Mutating a minibinder against a bacterial methyltransferase

The starting design was a 76-residue minibinder laid against a class I SAM-dependent methyltransferase from Verrucomicrobiae. All the structures and outcomes here were computed, and none was measured in a lab.

Target sequence: MLKNKVFICDTYHHFELPKNALASLSKALRADGEIILVDFKREEGASSDWIMNHVRAGESVFCREIESAGFEKTASYDILKDNYMVRFRKK

Starting binder: EEIVISDRDFIIRIGEDDGGNPYVEFENRDGREIARFTLPPPGTPPSVTVYDVDVEVITLKDSEGNPVYVILIDDD

Modelled complex:
């Protein structure tokens, strides 16, 4: 059964092979399907030591990875203390 | 304070629970709860509560064995 939305919360930074994971998610999504990404803000000098040591990249890098996998950003929200939320749809 | 994002198929609610932990909650257009994802401080695994059978949760493990979740929503 194809899915309408995929919600990835505090999980994306664990993807060591994001290109492969995104290809699998794209295959599971309908043509009008969306990804909703929530992950940790990562900023040198501001983010906790845990984030800097465990989260491999910040929002801009992850967004670029997802866009390179055939998605386009449709919305961005800065409404969480330690996280950001970004929406993408399949191109 | 709670922020509400209205999608054509879902309502997404973002707020904090009584313990001060942020949450993201999905509801259908009728306001019926589908799933809630609680976002504890960094270093604590998030938790998910599923209210509807039309949600698939894929549970993965990080390199330390902690659960991490991908939620797949099916509007059928």
């Amino acid at each position: 059964m194809l899915k309408n939305k995929v919600f990835i919360c505090d999980t994306y930074h664990h993807f060591e092979l994001p290109k492969n994971a995104l290809a699998s998610l794209s295959k599971a999504l309908r043509a009008d399907g969306e990804i909703i990404l929530v992950d940790f803000k990562r900023e040198e000098g501001a983010s906790s030591d845990w984030i800097m040591n465990h989260v491999r990249a910040g929002e801009s890098v992850f967004c670029r990875e997802i866009e390179s996998a055939g998605f386009e950003k449709t919305a961005s929200y800065d409404i969480l203390k330690d996280n950001y939320m970004v929406r993408f749809r399949k191109k | 304070e709670e922020i509400v994002i209205s999608d054509r198929d879902f309502i997404i609610r973002i707020g904090e629970d009584d313990g001060g932990n942020p949450y993201v909650e999905f509801e259908n257009r009728d306001g019926r709860e589908i799933a809630r994802f609680t976002l504890p401080p960094p270093g604590t695994p998030p938790s998910v509560t599923v209210y509807d059978v039309d949600v698939e949760v894929i549970t993965l493990k990080d390199s330390e064995g902690n659960p991490v979740y991908v939620i797949l929503i099916d509007d059928d």

The binder's last strand paired with a target strand, with backbone hydrogen bonds from binder Ile71 to target Phe7 and from binder Ile73 to target Asn4 and Lys5. Binder Val24, Phe26 and Phe37 gathered around target Phe7, while binder Ile3 and Ile14 met target Ile79. Acidic binder residues formed salt bridges nearby. Each mutant was compared with the parent sequence, meaning the best binder up to that point.

The first mutant combined F26W, G43M and E56Q and was classed as affinity-reducing in the prediction. Binder Phe26 had rested on target Phe7 and Ile36, binder Gly43 had grazed target Trp50, and binder Glu56 had paired with target Lys3. The mutant could not be placed reliably, so the cause stayed unclear.

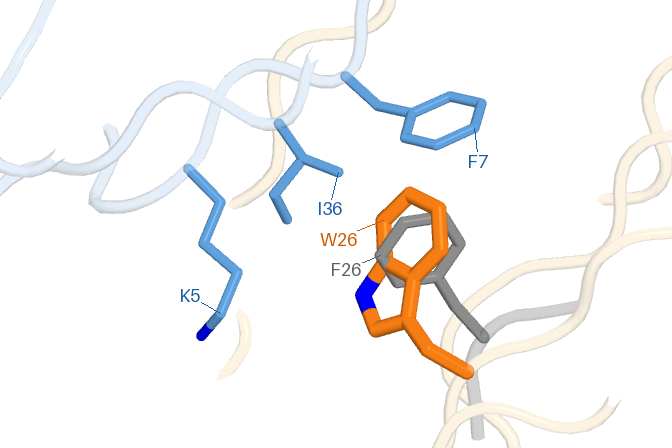
F26W beside target Lys5, Phe7 and Ile36, with the old side chain gray, the new one orange and target residues blue. Each close-up shows one of several predicted models, with close polar atoms joined by dashes; the text counts only contacts that most of the models share.

Following F37G and P46S, the complex showed impaired predicted binding and no dependable arrangement. Binder Phe37 had covered target Phe7 and Cys9, and binder Pro46 had touched target Asp10. Losing the aromatic ring or loosening the loop could each have contributed.

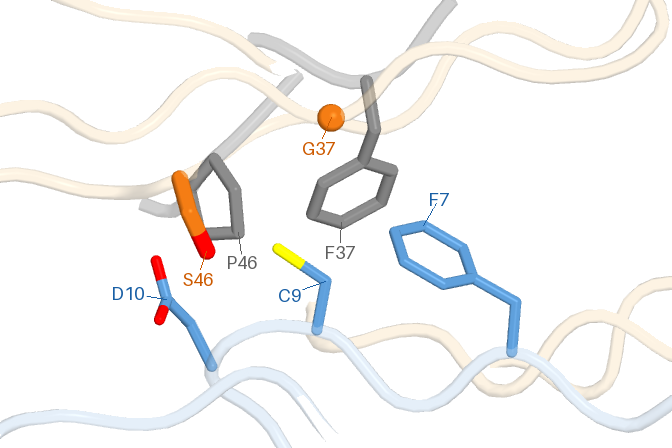
F37G and P46S with target Phe7, Cys9 and Asp10.

After I71L, predicted binding improved, and this mutant became the parent. Leucine kept both the backbone bond and the packing against target Phe7. Its different branching may have let the strand settle, since binder Val70 now reached target Ile8 and binder Asp74 paired with target Arg30.

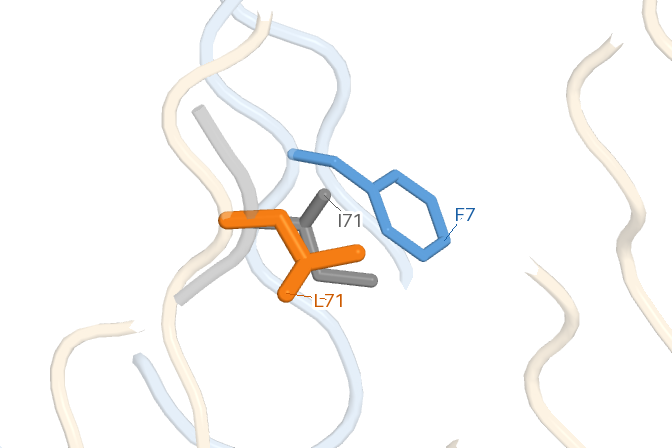
I71L with target Phe7.

For V70I, we'd expect binding on par with the parent's, which was retained. The longer side chain, on the binder's pairing strand, traded target Ile8 and Thr11 for Phe15, apparently an even exchange.

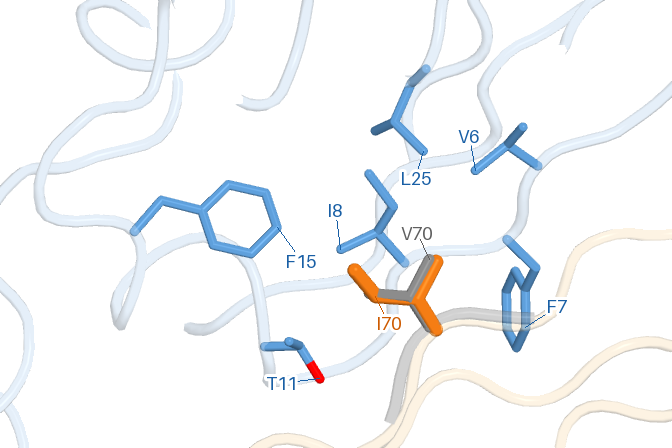
V70I among target Val6, Phe7, Ile8, Thr11, Phe15 and Leu25.

L60I was classed as affinity-neutral by prediction and left behind. Either side chain on this binder strand lay against target Phe15, and a few lost contacts with target Asn4 and Lys5 seemed to cost little.

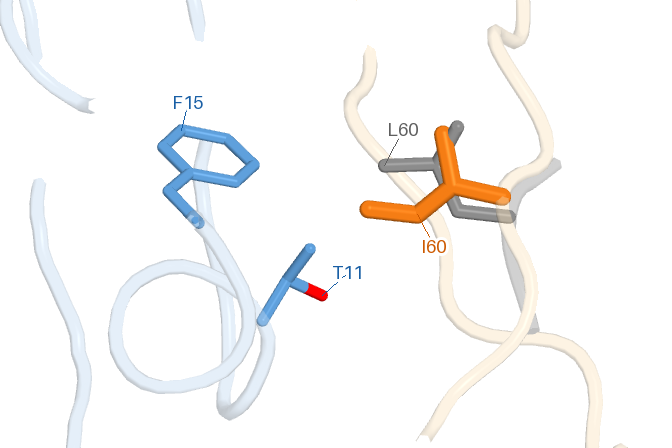
L60I with target Thr11 and Phe15.

Following I3H, modelled binding improved, giving a new parent. On the binder's first strand, histidine leaned on target Ile79 as isoleucine had. Binder Val24 and Leu39 picked up target Met85 and Leu80, respectively, but other contacts vanished, leaving no clear explanation.

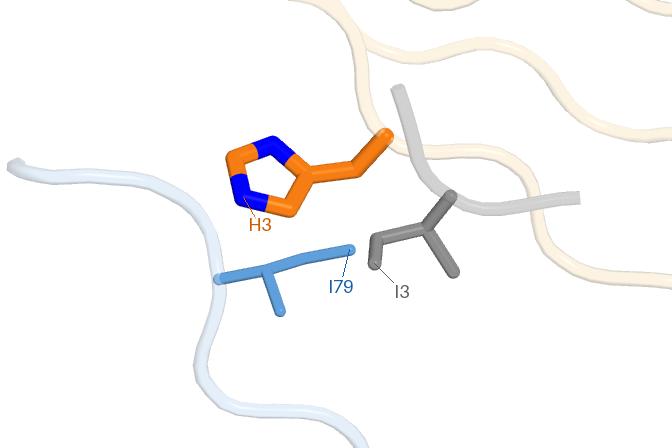
I3H with target Ile79.

After F26R, predicted binding deteriorated, and the mutation was dropped. Arginine still touched target Phe7, but lost target Ile36 and brought a positive charge close to target Lys5. That suggested this binder strand position favored a nonpolar side chain.

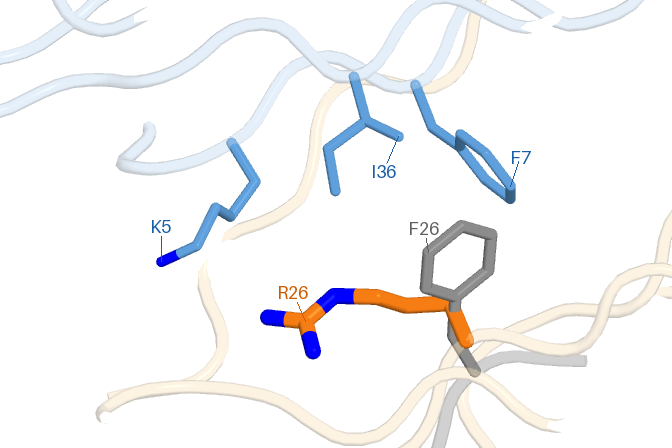
F26R with target Lys5, Phe7 and Ile36.

For L39I with V68Y, we'd expect stronger binding than the parent's, and both were carried forward. Binder Ile39 kept target Cys9 but gave up Leu80. Binder Tyr68 met target Thr11 and His14 as valine had, perhaps covering them more fully, though neither mutation was tested alone.

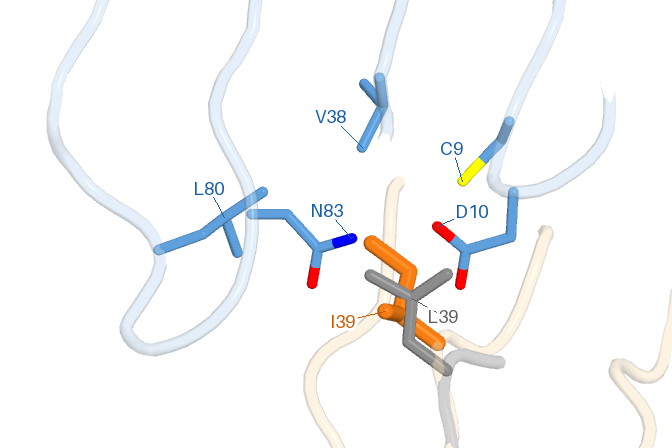
L39I among target Cys9, Asp10, Val38, Leu80 and Asn83.

The mutant with F10M, S47K and V70I was predicted to be affinity-enhancing and became the parent. Binder Met10 stayed on target Lys5 but left Asn4, binder Ile70 kept target Phe15 but left Ile8, and binder position 47 had no lasting contact before or after. These changes did not explain the gain, and V70I alone had looked neutral in an earlier parent.

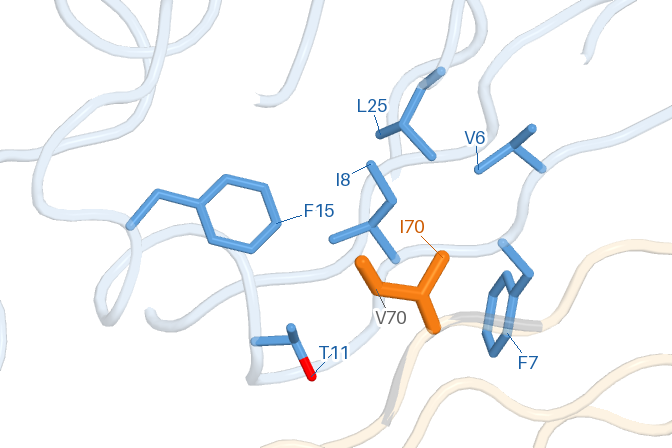
V70I among target Val6, Phe7, Ile8, Thr11, Phe15 and Leu25.

Following A35F, computed binding was essentially unchanged, so alanine stayed. The new ring on the binder's fourth strand reached target Phe7, which alanine had not steadily touched, but that residue may already have been covered well enough.

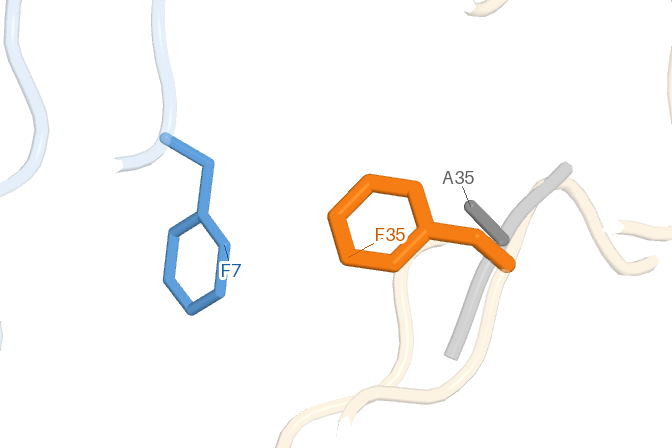
A35F with target Phe7.

After I5K and Y69W, predicted binding deteriorated sharply, and neither was kept. Binder Trp69 preserved the backbone bond to target Thr11. Binder position 5, however, lost target Tyr77 and only brushed target Arg87, while binder His3 left target Ile79. A positive charge replacing a hydrophobic contact was a plausible cause, though the bulkier tryptophan could have shared the blame.

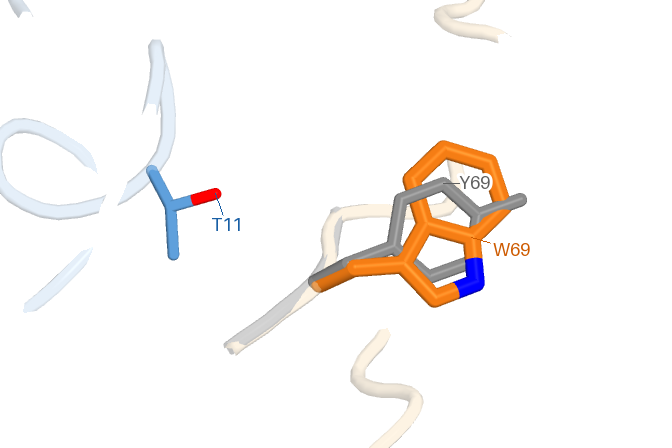
Y69W with target Thr11.

For F37P, E56Y and L71E together, we'd expect far weaker binding than the parent's. No reliable complex emerged, and the set was discarded. Binder Phe37 and Leu71 had both pressed on target Phe7, whereas binder Glu56 had hardly reached target Lys3. Proline disrupts strands and glutamate is costly to bury, so either might have undone the packing.

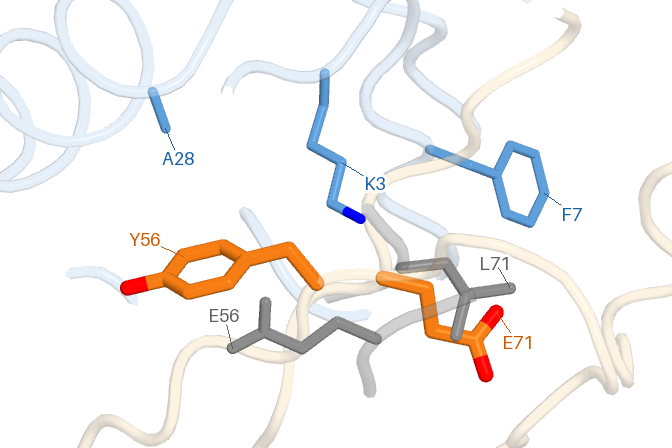
L71E and E56Y with target Lys3, Phe7 and Ala28.

The combination of V24A, D62A and E64R was classed as affinity-reducing in the prediction and set aside. Binder position 62 lost a faint contact with target His14, and position 64 made no steady contact either way. Binder Ala24 still touched target Phe7, but binder Phe26 slipped off target Ile36, suggesting a looser hydrophobic cluster.

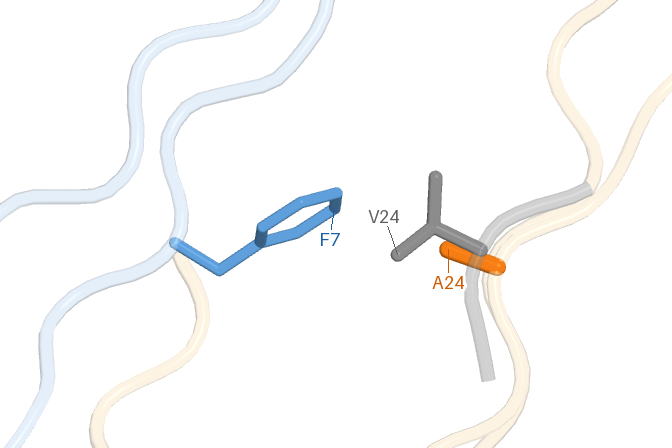
V24A with target Phe7.

Following D9I, F37A and D62H, modelled binding was severely impaired, and the parent stood. The binder's loop residue 9 lost its hydrogen bond to target Asn4 and salt bridge to target Lys5. Binder Ala37 kept target Phe7 but no longer reached Cys9, while binder position 62 still only skimmed target His14. Both the polar and the hydrophobic losses may have mattered.

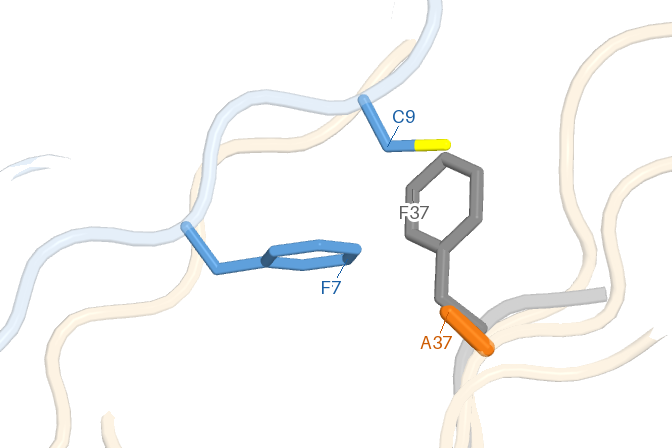
F37A with target Phe7 and Cys9.

After F37M and G43Y, predicted binding deteriorated, so both were dropped. Binder Met37 retained target Phe7 and Cys9, and binder Tyr43 hardly met target Trp50, much like glycine. Salt bridges to target Arg30 and Asp32 disappeared. A flexible methionine may have been a poor substitute for the ring, or the loop may have needed its glycine.

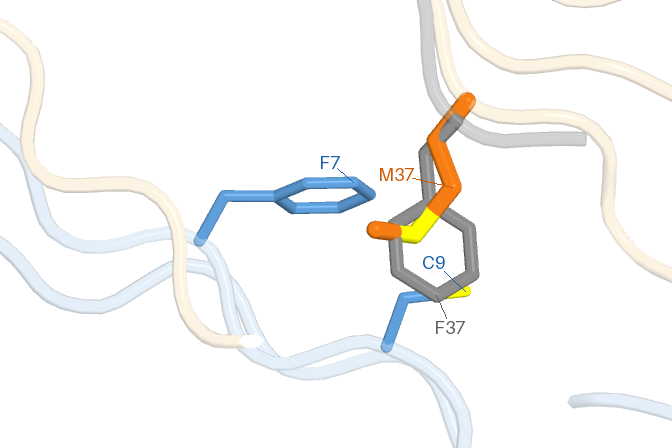
F37M with target Phe7 and Cys9.

For D9E, we'd expect binding similar to the parent's, and aspartate was retained. Binder Glu9 still touched target Asn4, but lost the hydrogen bond and the salt bridge to target Lys5 and approached the like-charged target Asp32. Those particular bonds therefore seemed dispensable.

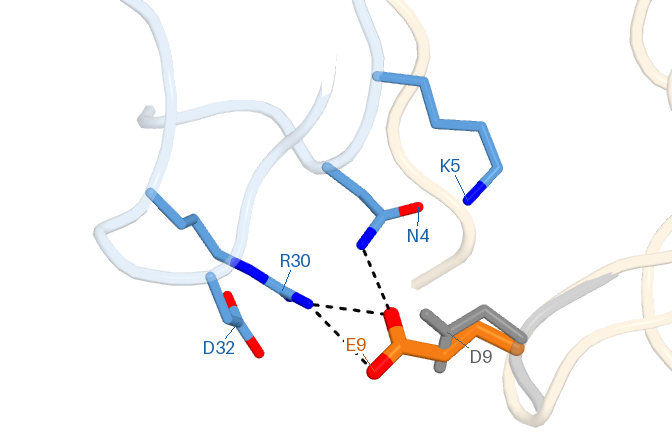
D9E with target Asn4, Lys5, Arg30 and Asp32.

I73V was predicted to be affinity-enhancing and became the parent. Valine kept the backbone bonds to target Asn4 and Lys5 and added packing on target Lys5 and Phe7. Binder Met10 also reached target Phe7 and Ile36, so closer packing may have outweighed the polar contacts lost elsewhere.

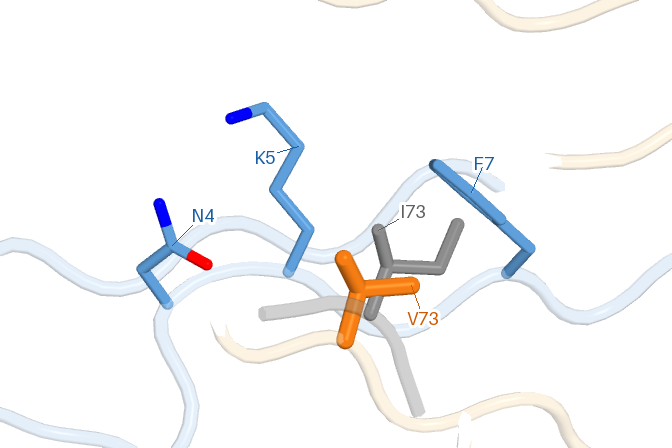
I73V with target Asn4, Lys5 and Phe7.

Following D18K, V73L and D75T, predicted binding improved, and all were kept. Binder Leu73 held its backbone bonds and its packing on target Lys5 but left Phe7, which binder Val24 and Phe37 regained. Binder Thr75 kept the hydrogen bonds to target Asn4 and replaced a salt bridge to target Lys5 with packing. Binder loop position 18 had no steady contact in either form. No single mutation could be credited.

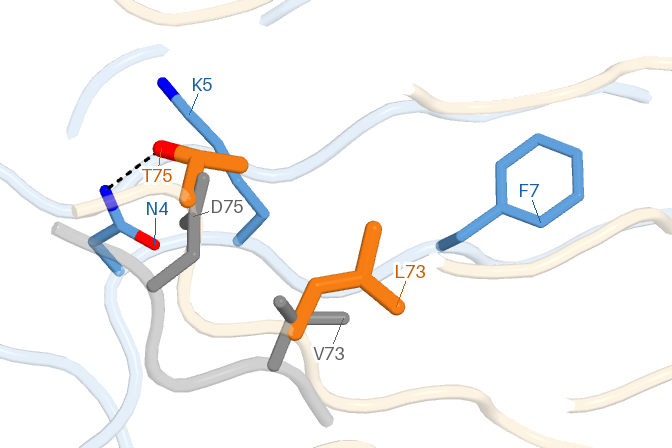
V73L and D75T with target Asn4, Lys5 and Phe7.

That mutant was the best overall, with a confidently modelled interface and predicted binding far better than the starting design's.

Final binder: EEHVISDRDMIIRIGEDKGGNPYVEFENRDGREIARFTIPPPGTPPKVTVYDVDVEVITLKDSEGNPYYILLLDTD

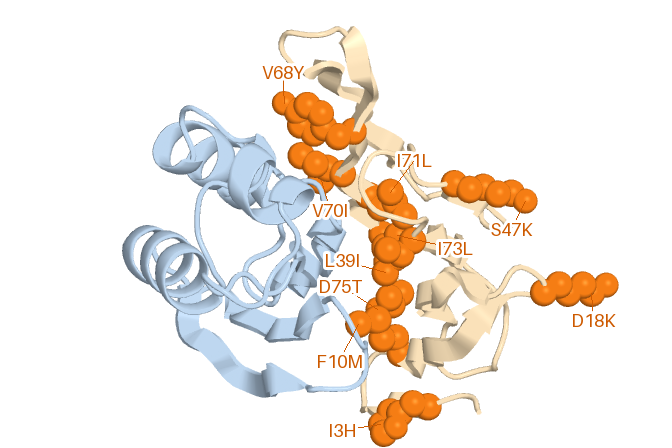
The final complex, with the target pale blue, the binder pale orange and side chains that differ from the start as orange spheres.

For this target, the predictions favored a binder strand at positions 69 to 73 making backbone bonds to target Asn4, Lys5, Phe7 and Thr11, with leucine at 71 and an aliphatic residue at 73. Target Phe7, Cys9 and Ile36 suited a hydrophobic cover of binder Val24, Phe26, Phe37 and Ile39. The best design also set binder Ile5 on target Tyr77, binder His3 and Ile14 on target Ile79, and binder Tyr68 on target Thr11 and His14. Acidic binder residues faced target Lys5, Arg30 and Arg87 at the rim, although individual salt bridges often came and went.

The clearest thing to avoid was a positive charge at binder position 26. Mutants that replaced Phe37, shrank Val24 or put a charge at binder position 5 or 71 were also predicted to bind worse, though each carried other mutations too.